# Fitting a nanobody to a bacterial isocitrate lyase/phosphoenolpyruvate mutase family protein

A surface of helices and loops poses a mixed chemical problem: nonpolar patches need covering, while the hydroxyls, charges and backbone groups among them need partners if they are to give up water. The site on this bacterial isocitrate lyase/phosphoenolpyruvate mutase family protein is such a surface. All structures and binding effects here come from computer modelling, not measurement.

Target: MNANPFASAILSKPGLLRIPNAWDAASARRVVSAGAPLLATTSAGVSWSLGLSDGEALTATQAIQRTIEIRRVCPGTPLSVDIERGYSSSPSDVADLVDALVLAGVSSINIEDGHDTPAALASKIAAIRSRHDRSSLFINARTDVYLLGLAASGGRASEAISRALTYTDAGCDGLFVPGVTDAGEIEAIATSIAVPLNVMALPGLPGIKELEKLGVRRLTAGPGLAIAAYARCEELAGEFMSGNLNGLWAARVDFATMNA

Starting nanobody: QVQLVESGGGLVQAGGSLRLSCAASGSIFSINFSGWYRQAPGKERELVAAITSRGRIVYADSVKGRFTISRDNAKNTVYLQMNSLKPEDTAVYYCNFINRSGRGNSWDSNRYWGKGTPVTVSS

Modelled complex:
């Protein structure tokens, strides 16, 4: 049995594991308070909280700093960090980043191909795995085949399955395919790969019980909680500007809880 | 333990056909996935066709309409009928089975590969 608590949760128990996403220390505390047994980050949420666009300007230094802040406030919760494409085309630079994250107490990462070739991501995964075995780090390889349309719409499941083999051979422990929502395609992917499948909550996604039957092991929220939180902030600010103060007092979390 | 025995590869002229088969033997409880991958020189191994436990079939775009996968569950055998072959189809073809017990965490075990069967399509 692996000593890695993130890996143990995904690999040792049947069923569908729900892992919500945080983007800063405050959201991480709220997510854990809501009963999350594991925690993931969303680089989109991190970027937005810094005033940056997703996938554009977040640096490895900013990602590490945010990780340290989250780790500090949730020390008992196994943590997965979204490192996008690893903030460098050099596999050794990416492995250096991951060294820092593991030292900070990270148990898992998401790393993605984006528009890069499958071979480029595989080289990064292999470099990371050469330094961190499965007992110390769970590598969740993300393919953007669906989000970026990297194959014709009828060929995306096949492309994701092919990429999964490449990434598994390089040393990943899981596959994340954000953007897939069709039940038949989800099932084809889940049953055709040798690692647990992670999907992202999106409109049109099958329900929890159906996802479990289709072979999905992990459901994450992507940026969904961040979007919802900032949308609620905007809504309440609009009410405040209209002279309605009552919405500020409806929150179920008080000053003392936030300040603890 | 599962062994996979492939047959049907060889040399063929462009426009021709080949039928690959892959028979599984050994400790087979439940086959969840049967499929074919291929690897051309200097390329990554890619999925060609697959059939899932519920009968859903997946094809690579490059072979749709030309290749047909089928499975005989009684014989634990998967077939790939390859028609209208092109020089671009030249590769070593590997069959792949996933044999799951349905208990707990079966994801890390029971993926099996054949040794591969070369297919050469001459122009």
């Amino acid at each position: 049995m692996n000593a890695n608590p993130f890996a143990s949760a995904i690999l040792s128990k049947p069923g569908l594991l729900r892992i919500p996403n945080a983007w800063d220390a405050a959201s991480a505390r709220r997510v854990v308070s809501a009963g999350a047994p594991l925690l993931a980050t969303t680089s989109a949420g991190v970027s937005w909280s810094l005033g940056l666009s997703d996938g554009e300007a977040l640096t490895a230094t900013q990602a590490i700093q945010r990780t340290i802040e989250i780790r500090r406030v949730c020390p008992g919760t196994p943590l997965s960090v979204d490192i996008e494409r690893g903030y460098s085309s050099s596999p050794s630079d990416v492995a250096d980043l991951v060294d820092a994250l593991v030292l900070a107490g990270v148990s898992s990462i998401n790393i993605e191909d984006g528009h890069d070739t499958p071979a480029a991501l595989a080289s990064k995964i292999a470099a990371i795995r050469s330094r961190h075995d499965r007992s110390s780090l769970f590598i969740n390889a993300r393919t953007d085949v669906y989000l970026l349309g990297l194959a014709a719409s009828g060929g995306r499941a096949s492309e994701a399955i092919s990429r999964a083999l490449t990434y598994t051979d390089a040393g990943c422990d899981g596959l994340f395919v954000p953007g897939v929502t069709d039940a038949g395609e989800i099932e084809a992917i889940a049953t055709s790969i040798a690692v647990p499948l992670n999907v992202m909550a999106l409109p049109g996604l099958p329900g929890i019980k159906e996802l479990e039957k289709l072979g999905v092991r992990r459901l994450t929220a992507g940026p969904g909680l961040a979007i919802a939180a900032y949308a609620r902030c905007e809504e309440l600010a609009g009410e405040f500007m209209s002279g309605n103060l009552n919405g500020l007092w409806a929150a179920r979390v008080d000053f003392a809880t936030m300040n603890a | 333990q599962v062994q996979l025995v492939e047959s049907g590869g060889g040399l063929v002229q462009a426009g021709g056909s080949l039928r690959l088969s892959c028979a599984a033997s050994g400790s087979i409880f439940s086959i969840n996935f049967s499929g074919w991958y291929r690897q051309a020189p200097g390329k990554e191994r890619e999925l060609v066709a697959a059939i899932t436990s519920r009968g859903r079939i997946v094809y690579a775009d490059s072979v749709k309409g030309r290749f047909t996968i089928s499975r005989d569950n009684a014989k634990n055998t998967v077939y790939l009928q390859m028609n209208s072959l092109k020089p671009e189809d030249t590769a070593v073809y590997y069959c792949n089975f996933i044999n799951r017990s349905g208990r707990g965490n079966s994801w890390d075990s029971n993926r099996y590969w054949g040794k591969g069967t070369p297919v050469t399509v001459s122009s």

Numbering is sequential along each chain, not by an antibody scheme. The nanobody's framework lies against the target helix bearing Ser158, Ile161 and Leu165. Its binding loops, CDR1 to CDR3, meet a second target helix, from Gly184 to Ser192, and nearby loops. Every mutation is in the nanobody, and each round modifies the current lead, initially the starting design.

## Round 1: R54I + R56Y

In CDR2, Arg54 forms a salt bridge with the target's Glu187. Arg56 hydrogen-bonds to the target backbone at Gly184 and rests against Gly184 and Ala188.

Predicted affinity falls sharply, and the model finds no reliable pose. Removing two positive charges beside an acidic stretch may be costly, but their effects cannot be separated.

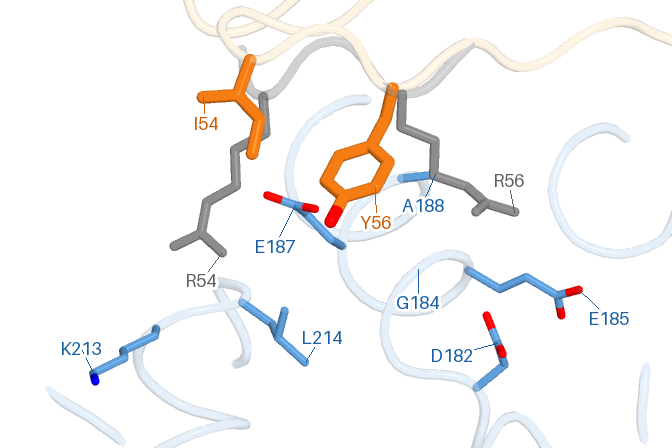
R54I + R56Y laid onto the earlier pose near target Gly184, Glu187 and Ala188, with old side chains gray, new ones orange and target residues blue. These views use one predicted model apiece and draw its polar contacts as dashes; the text follows the consensus of the predictions, so the two can differ.

## Round 2: Y59E + I98N + N105W

Tyr59 in CDR2 grazes the target's Ser158. In CDR3, Ile98 packs against target Ser192, and Asn105 hydrogen-bonds to the backbone of target Leu11.

The variant comes out far behind in the prediction, with no dependable placement. A polar amide at 98 and a bulky ring at 105 are both plausible liabilities.

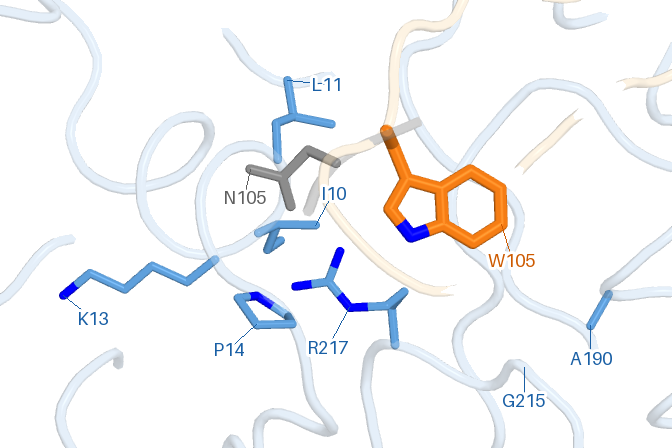
N105W near target Leu11, Lys13, Pro14 and Arg217.

## Round 3: R56E + R100N + R111F

Arg56 bonds to the target's Gly184 backbone. In CDR3, Arg100 brushes target Ala190, Thr191 and Ile193, while Arg111 hydrogen-bonds to the backbone of target Ser192.

Predicted binding is much weaker, and the pose is uncertain. Neither glutamate nor phenylalanine can replace arginine as a hydrogen-bond donor, and Glu56 might be repelled by nearby target acids.

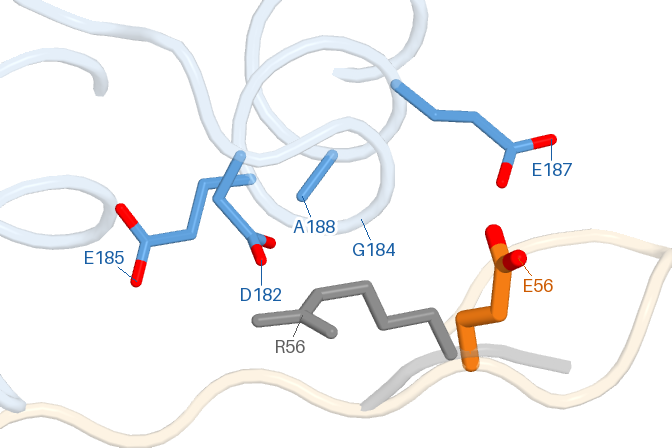
R56E laid onto the earlier pose beside target Asp182, Gly184, Glu185 and Glu187.

## Round 4: F33K + T52L

Phe33 in CDR1 lies against the target's Ser192. Thr52 in CDR2 only skims target Ala188, Thr191 and Ser192.

Predicted affinity drops steeply, with no convincing complex. Lysine may bring charge into a sheltered spot, and leucine may need more room than threonine.

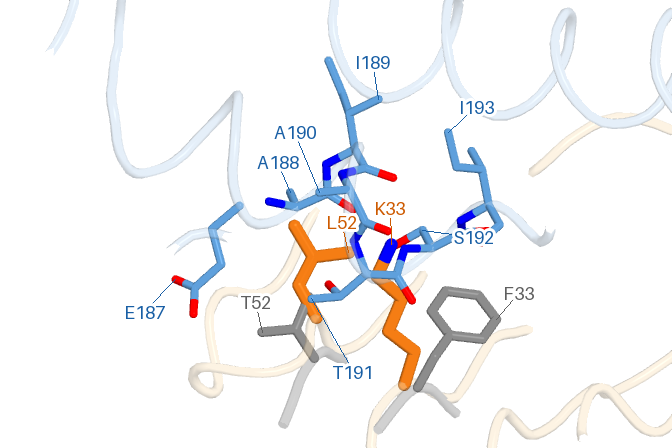
F33K + T52L laid onto the earlier pose near target Ala188, Thr191 and Ser192.

## Round 5: V58N + I98D + N105L

Val58 in CDR2 packs against the target's Ser158 and Ile98 against its Ser192, while Asn105 bonds to its Leu11 backbone.

This combination finishes far behind in the prediction and cannot be placed reliably. Two nonpolar side chains turn polar and a hydrogen-bonding amide disappears, so several causes are possible.

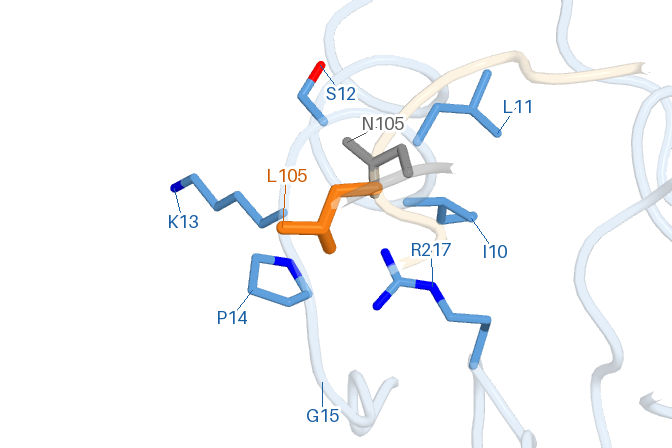
N105L laid onto the earlier pose near target Leu11, Ser12 and Pro14.

## Round 6: R54S + R100H

Arg54 is the salt-bridge partner of the target's Glu187, and Arg100 makes only glancing contact around target Thr191.

Predicted affinity rises, and the pair enters the current lead. Ser54 hydrogen-bonds to Glu187, while His100 packs against Thr191 and bonds to its backbone. The nanobody's Ile98 also reaches target Ile193. Shorter polar side chains may seat more neatly here, although neither mutation can take the credit alone. The salt bridge, at least, is dispensable.

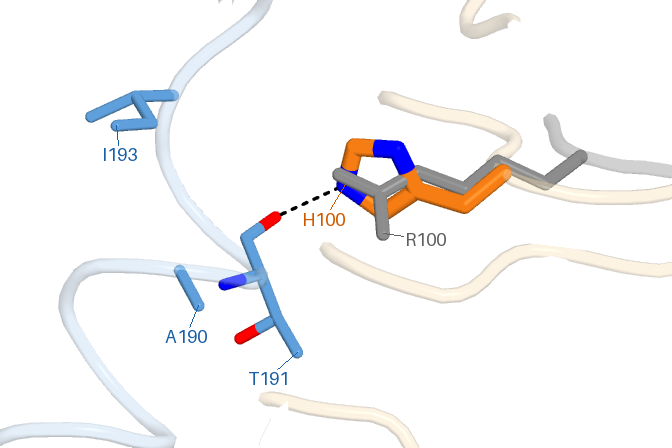
R100H beside target Ala190, Thr191 and Ile193.

## Round 7: F33K + R56T + H100Q

Phe33 now covers the target's Thr191 and Ser192. Arg56 bonds to the target backbone at Gly184, and His100 at Thr191.

Predicted binding weakens greatly, leaving no trustworthy pose. Threonine probably lacks arginine's reach, and lysine again replaces an aromatic ring, but the three effects are entangled.

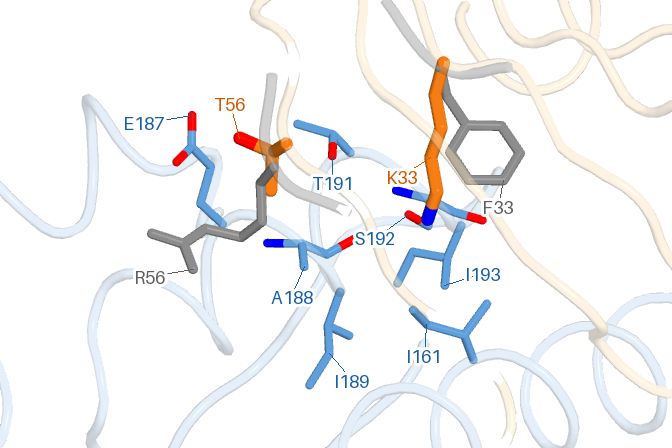
R56T and F33K laid onto the earlier pose near target Ile161, Ala188, Thr191 and Ser192.

## Round 8: I98V

Ile98 packs against the target's Ser192 and Ile193. Valine keeps its branched, nonpolar character with one carbon fewer.

The variant comes out ahead in the prediction and becomes the current lead. Val98 itself only brushes Thr191 and Ser192, but other nanobody residues gain contacts: Asn32 with target Thr191, Phe33 with target Ile161, and Thr52 with target Ala188. The smaller side chain probably lets these neighbours settle closer. Size may not be everything, since the variants with polar Asn98 or Asp98 fared badly, albeit with other mutations present.

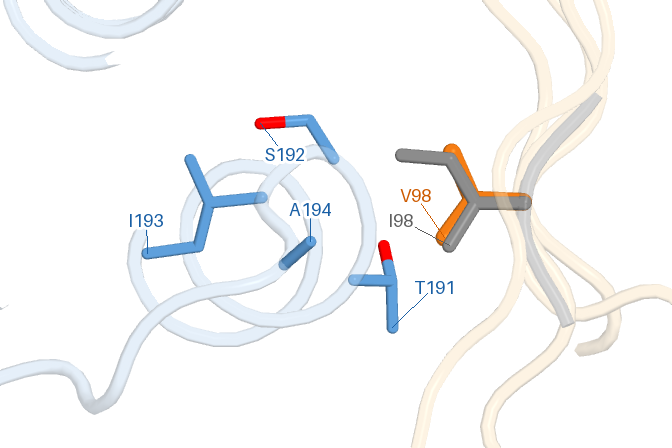
I98V beside target Thr191, Ser192, Ile193 and Ala194.

## Round 9: T52K + N105H

Thr52 now rests on the target's Ala188, while Asn105 just reaches target Pro14.

Predicted affinity falls a long way, and no pose is credible. A long, charged lysine may fit poorly against alanine's methyl group, though histidine could contribute too.

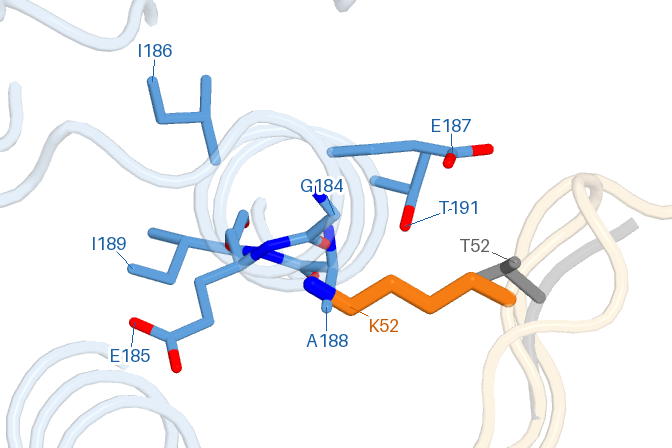
T52K laid onto the earlier pose near target Glu187, Ala188 and Thr191.

## Round 10: F33Y + R56K + G104A

Phe33 spans the target's Ile161, Thr191 and Ser192, and Arg56 lies against target Gly184. Gly104 in CDR3 has no persistent contact.

The prediction puts this variant far behind, without a settled pose. Even conservative changes can matter: tyrosine adds a hydroxyl, lysine offers fewer hydrogen bonds, and alanine restricts the backbone. Which matters here is unresolved.

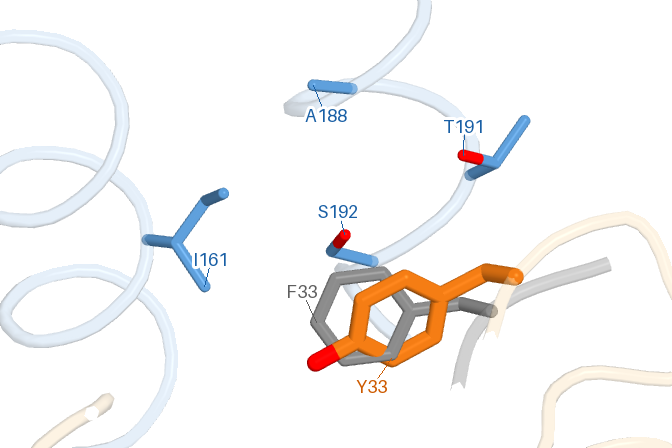
F33Y among target Ile161, Ala188, Thr191 and Ser192.

## Round 11: V58I + G102R + S109A

Val58 packs against the target's Ala157 and Ser158. In CDR3, Gly102 has no lasting contact, and Ser109 grazes target Ile193 and Ala194.

Predicted binding is stronger, and all three mutations join the current lead. Ile58 bridges the two target helices at Ser158 and Ala188, and Ala109 packs against Ala194. Better nonpolar fit may outweigh the apparent costs. Arg102 sits near the like-charged target Arg217, and the nanobody's Asp61 and His100 lose hydrogen bonds to the target backbone at Gly155 and Thr191, respectively.

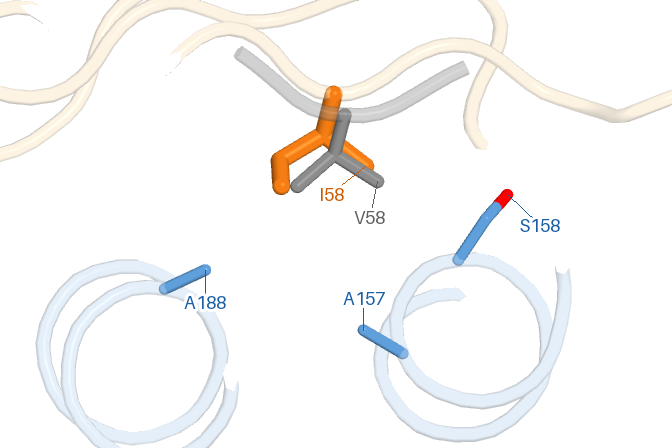
V58I beside target Ala157, Ser158 and Ala188.

## Round 12: T52W + S53D

Thr52 sits against the target's Ala188, and its CDR2 neighbour Ser53 lightly touches target Glu187.

Predicted affinity plunges, and the model cannot place the nanobody with confidence. Tryptophan may crowd the helix, while aspartate may repel Glu187.

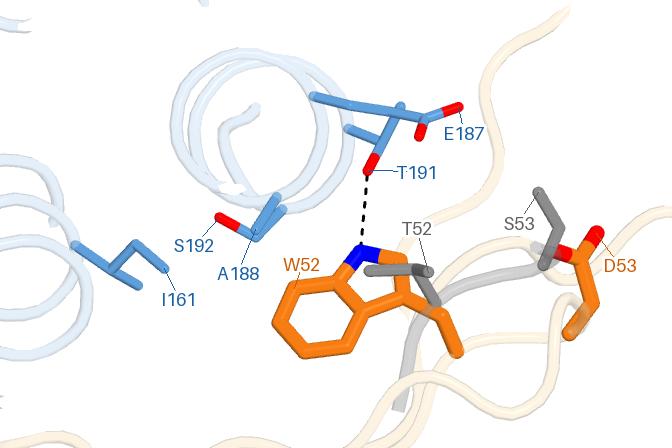
T52W + S53D near target Glu187, Ala188 and Thr191.

## Round 13: A109S + R111Q

Ala109 packs against the target's Ala194, and Arg111 hydrogen-bonds to the backbone of target Ser192.

The variant comes out behind in the prediction. The restored Ser109 only skims Ile193 and Ala194, while Gln111 lies against Ala194 without the bond to Ser192. Looser packing, the missing hydrogen bond or both could explain the decline.

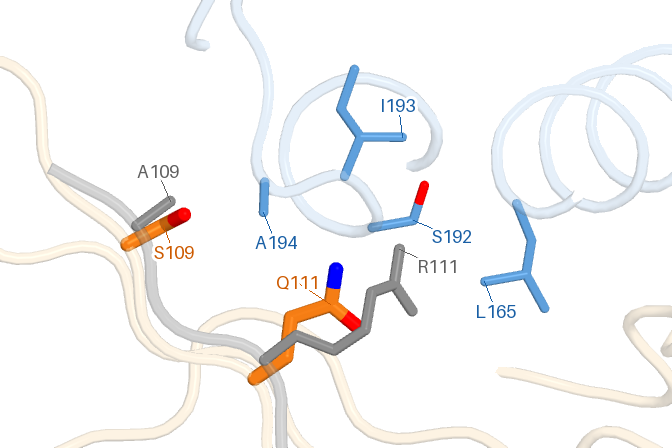
R111Q + A109S near target Ser192, Ile193 and Ala194.

## Round 14: S54N + R56I + N105Q

Ser54 hydrogen-bonds to the target's Glu187. Arg56 now forms a salt bridge with target Asp182 as well as bonding to the Gly184 backbone, and Asn105 rests on target Pro14.

Predicted binding is far weaker, with no reliable pose. Isoleucine can make neither of Arg56's polar interactions, making it a plausible but unproven cause.

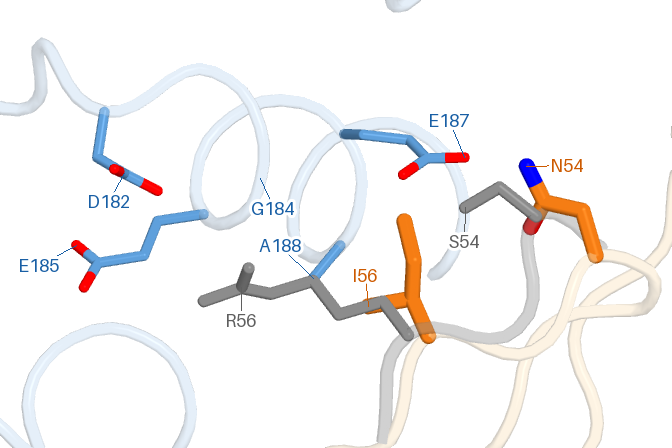
R56I and S54N laid onto the earlier pose near target Asp182, Gly184 and Glu187.

## Round 15: F33W + S54A

Phe33 contacts the target's Ile161, Thr191 and Ser192, while Ser54 offers its hydroxyl to target Glu187.

Predicted affinity falls heavily. Trp33 keeps Thr191 and Ser192 but loses Ile161, and Ala54 cannot maintain the hydrogen bond. The nanobody's Val98, which packs against Ser192 in the current lead, loses that contact. The larger ring may disturb the fit, compounding the lost bond.

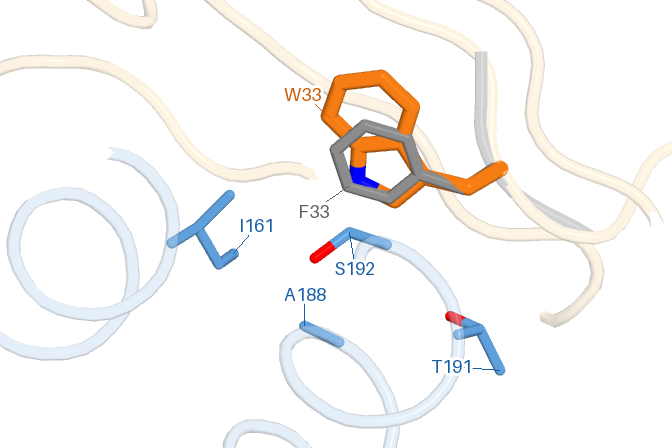
F33W among target Ile161, Ala188, Thr191 and Ser192.

## Round 16: F33Y + T52L + S106T

Phe33 bridges the target's helices, Thr52 meets target Ala188, and Ser106 in CDR3 brushes target Leu11.

The variant lands far behind in the prediction. Tyr33 retains only Ser192, Leu52 packs against Glu187 and Ala188, and Thr106 grazes Leu11 and Ser12. The nanobody's Asn32, Val98 and Asn105 lose their packing against target Thr191, Ser192 and Pro14, respectively. Such scattered losses suggest that added bulk shifts the whole nanobody.

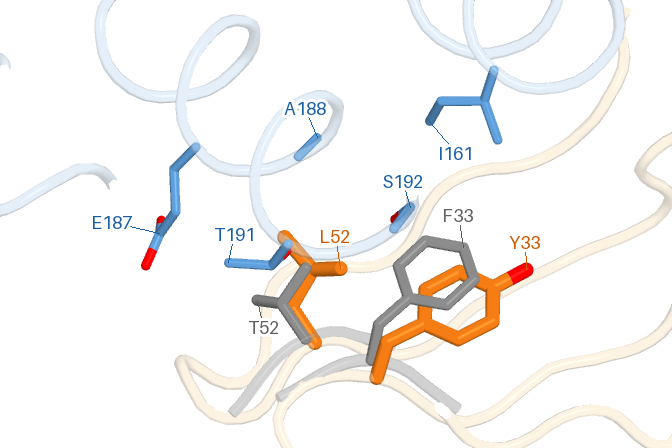
F33Y + T52L near target Ile161, Glu187, Ala188 and Ser192.

## Round 17: F33L

Phe33 lies across the target's Ile161, Thr191 and Ser192. Leucine is also nonpolar, but smaller and not aromatic.

Predicted binding is much weaker. Leu33 keeps Thr191 and Ser192 but misses Ile161, and the nanobody's Asn32, Thr52 and Val98 all lose packing contacts. This single mutation shows that nonpolar character alone is insufficient. Since tryptophan and tyrosine also lose Ile161 in their variants, phenylalanine's particular shape probably matters.

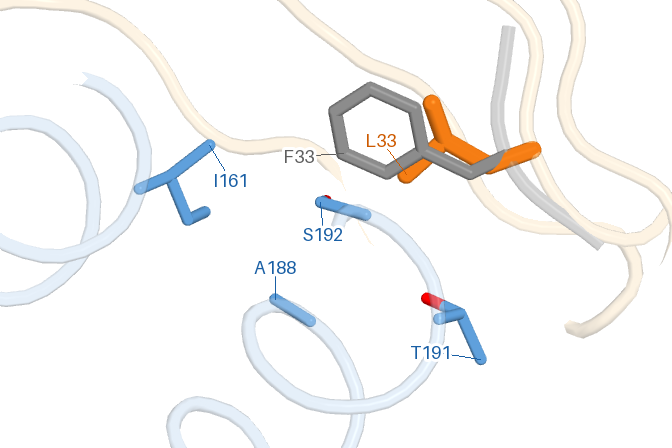
F33L among target Ile161, Ala188, Thr191 and Ser192.

## The resulting design

The best design is the lead from round 11, carrying R54S + V58I + I98V + R100H + G102R + S109A. It comes out far ahead of the start in the prediction, with a confidently modelled interface.

Final nanobody: QVQLVESGGGLVQAGGSLRLSCAASGSIFSINFSGWYRQAPGKERELVAAITSSGRIIYADSVKGRFTISRDNAKNTVYLQMNSLKPEDTAVYYCNFVNHSRRGNSWDANRYWGKGTPVTVSS

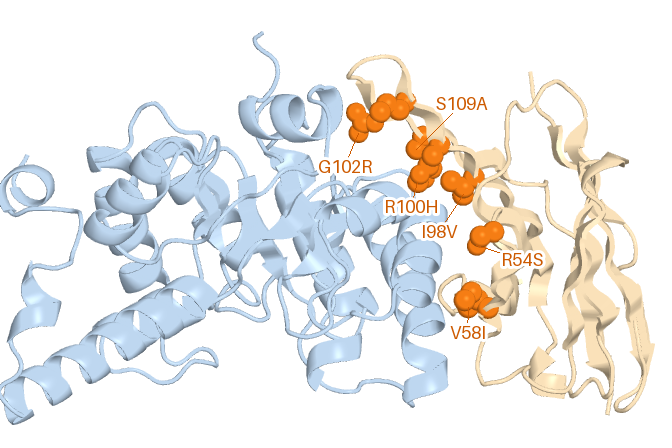
The whole final complex, with the target pale blue, the nanobody pale orange and side chains that differ from the start as orange spheres.

## What this target wants from a binder

The predictions favor a close, largely nonpolar fit across the two helices. The clearest preferences, each tested alone, are the nanobody's Phe33, spanning target Ile161, Thr191 and Ser192, and a compact Val98 beside Ser192. Evidence from combined mutations supports a small Thr52 against target Ala188, Ile58 between target Ser158 and Ala188, and Ala109 against target Ala194.

Around this core, the predictions favor hydrogen-bond donors of suitable length: Ser54 for target Glu187, Arg56 for target Asp182 and the Gly184 backbone, and Arg111 for the target's Ser192 backbone. His100 rests on target Thr191 and, in the final model, bonds to the Ile193 backbone. Every variant replacing Arg56 does much worse, although none changes it alone.

Other contacts go untested. The nanobody's Tyr37, Arg45 and Trp113 cover target Leu165, Leu47 meets target Ser158, Ile161 and Ser162, and Trp107 lies among target Leu11, Ala194 to Pro196, and Arg217. Arg102 is carried along, but its contacts give no reason to think it helps.

The predictions argue against replacing Phe33 and, less directly, against bulk at 52, polar side chains at 98, and acidic residues facing the target's Asp182 to Glu187 stretch.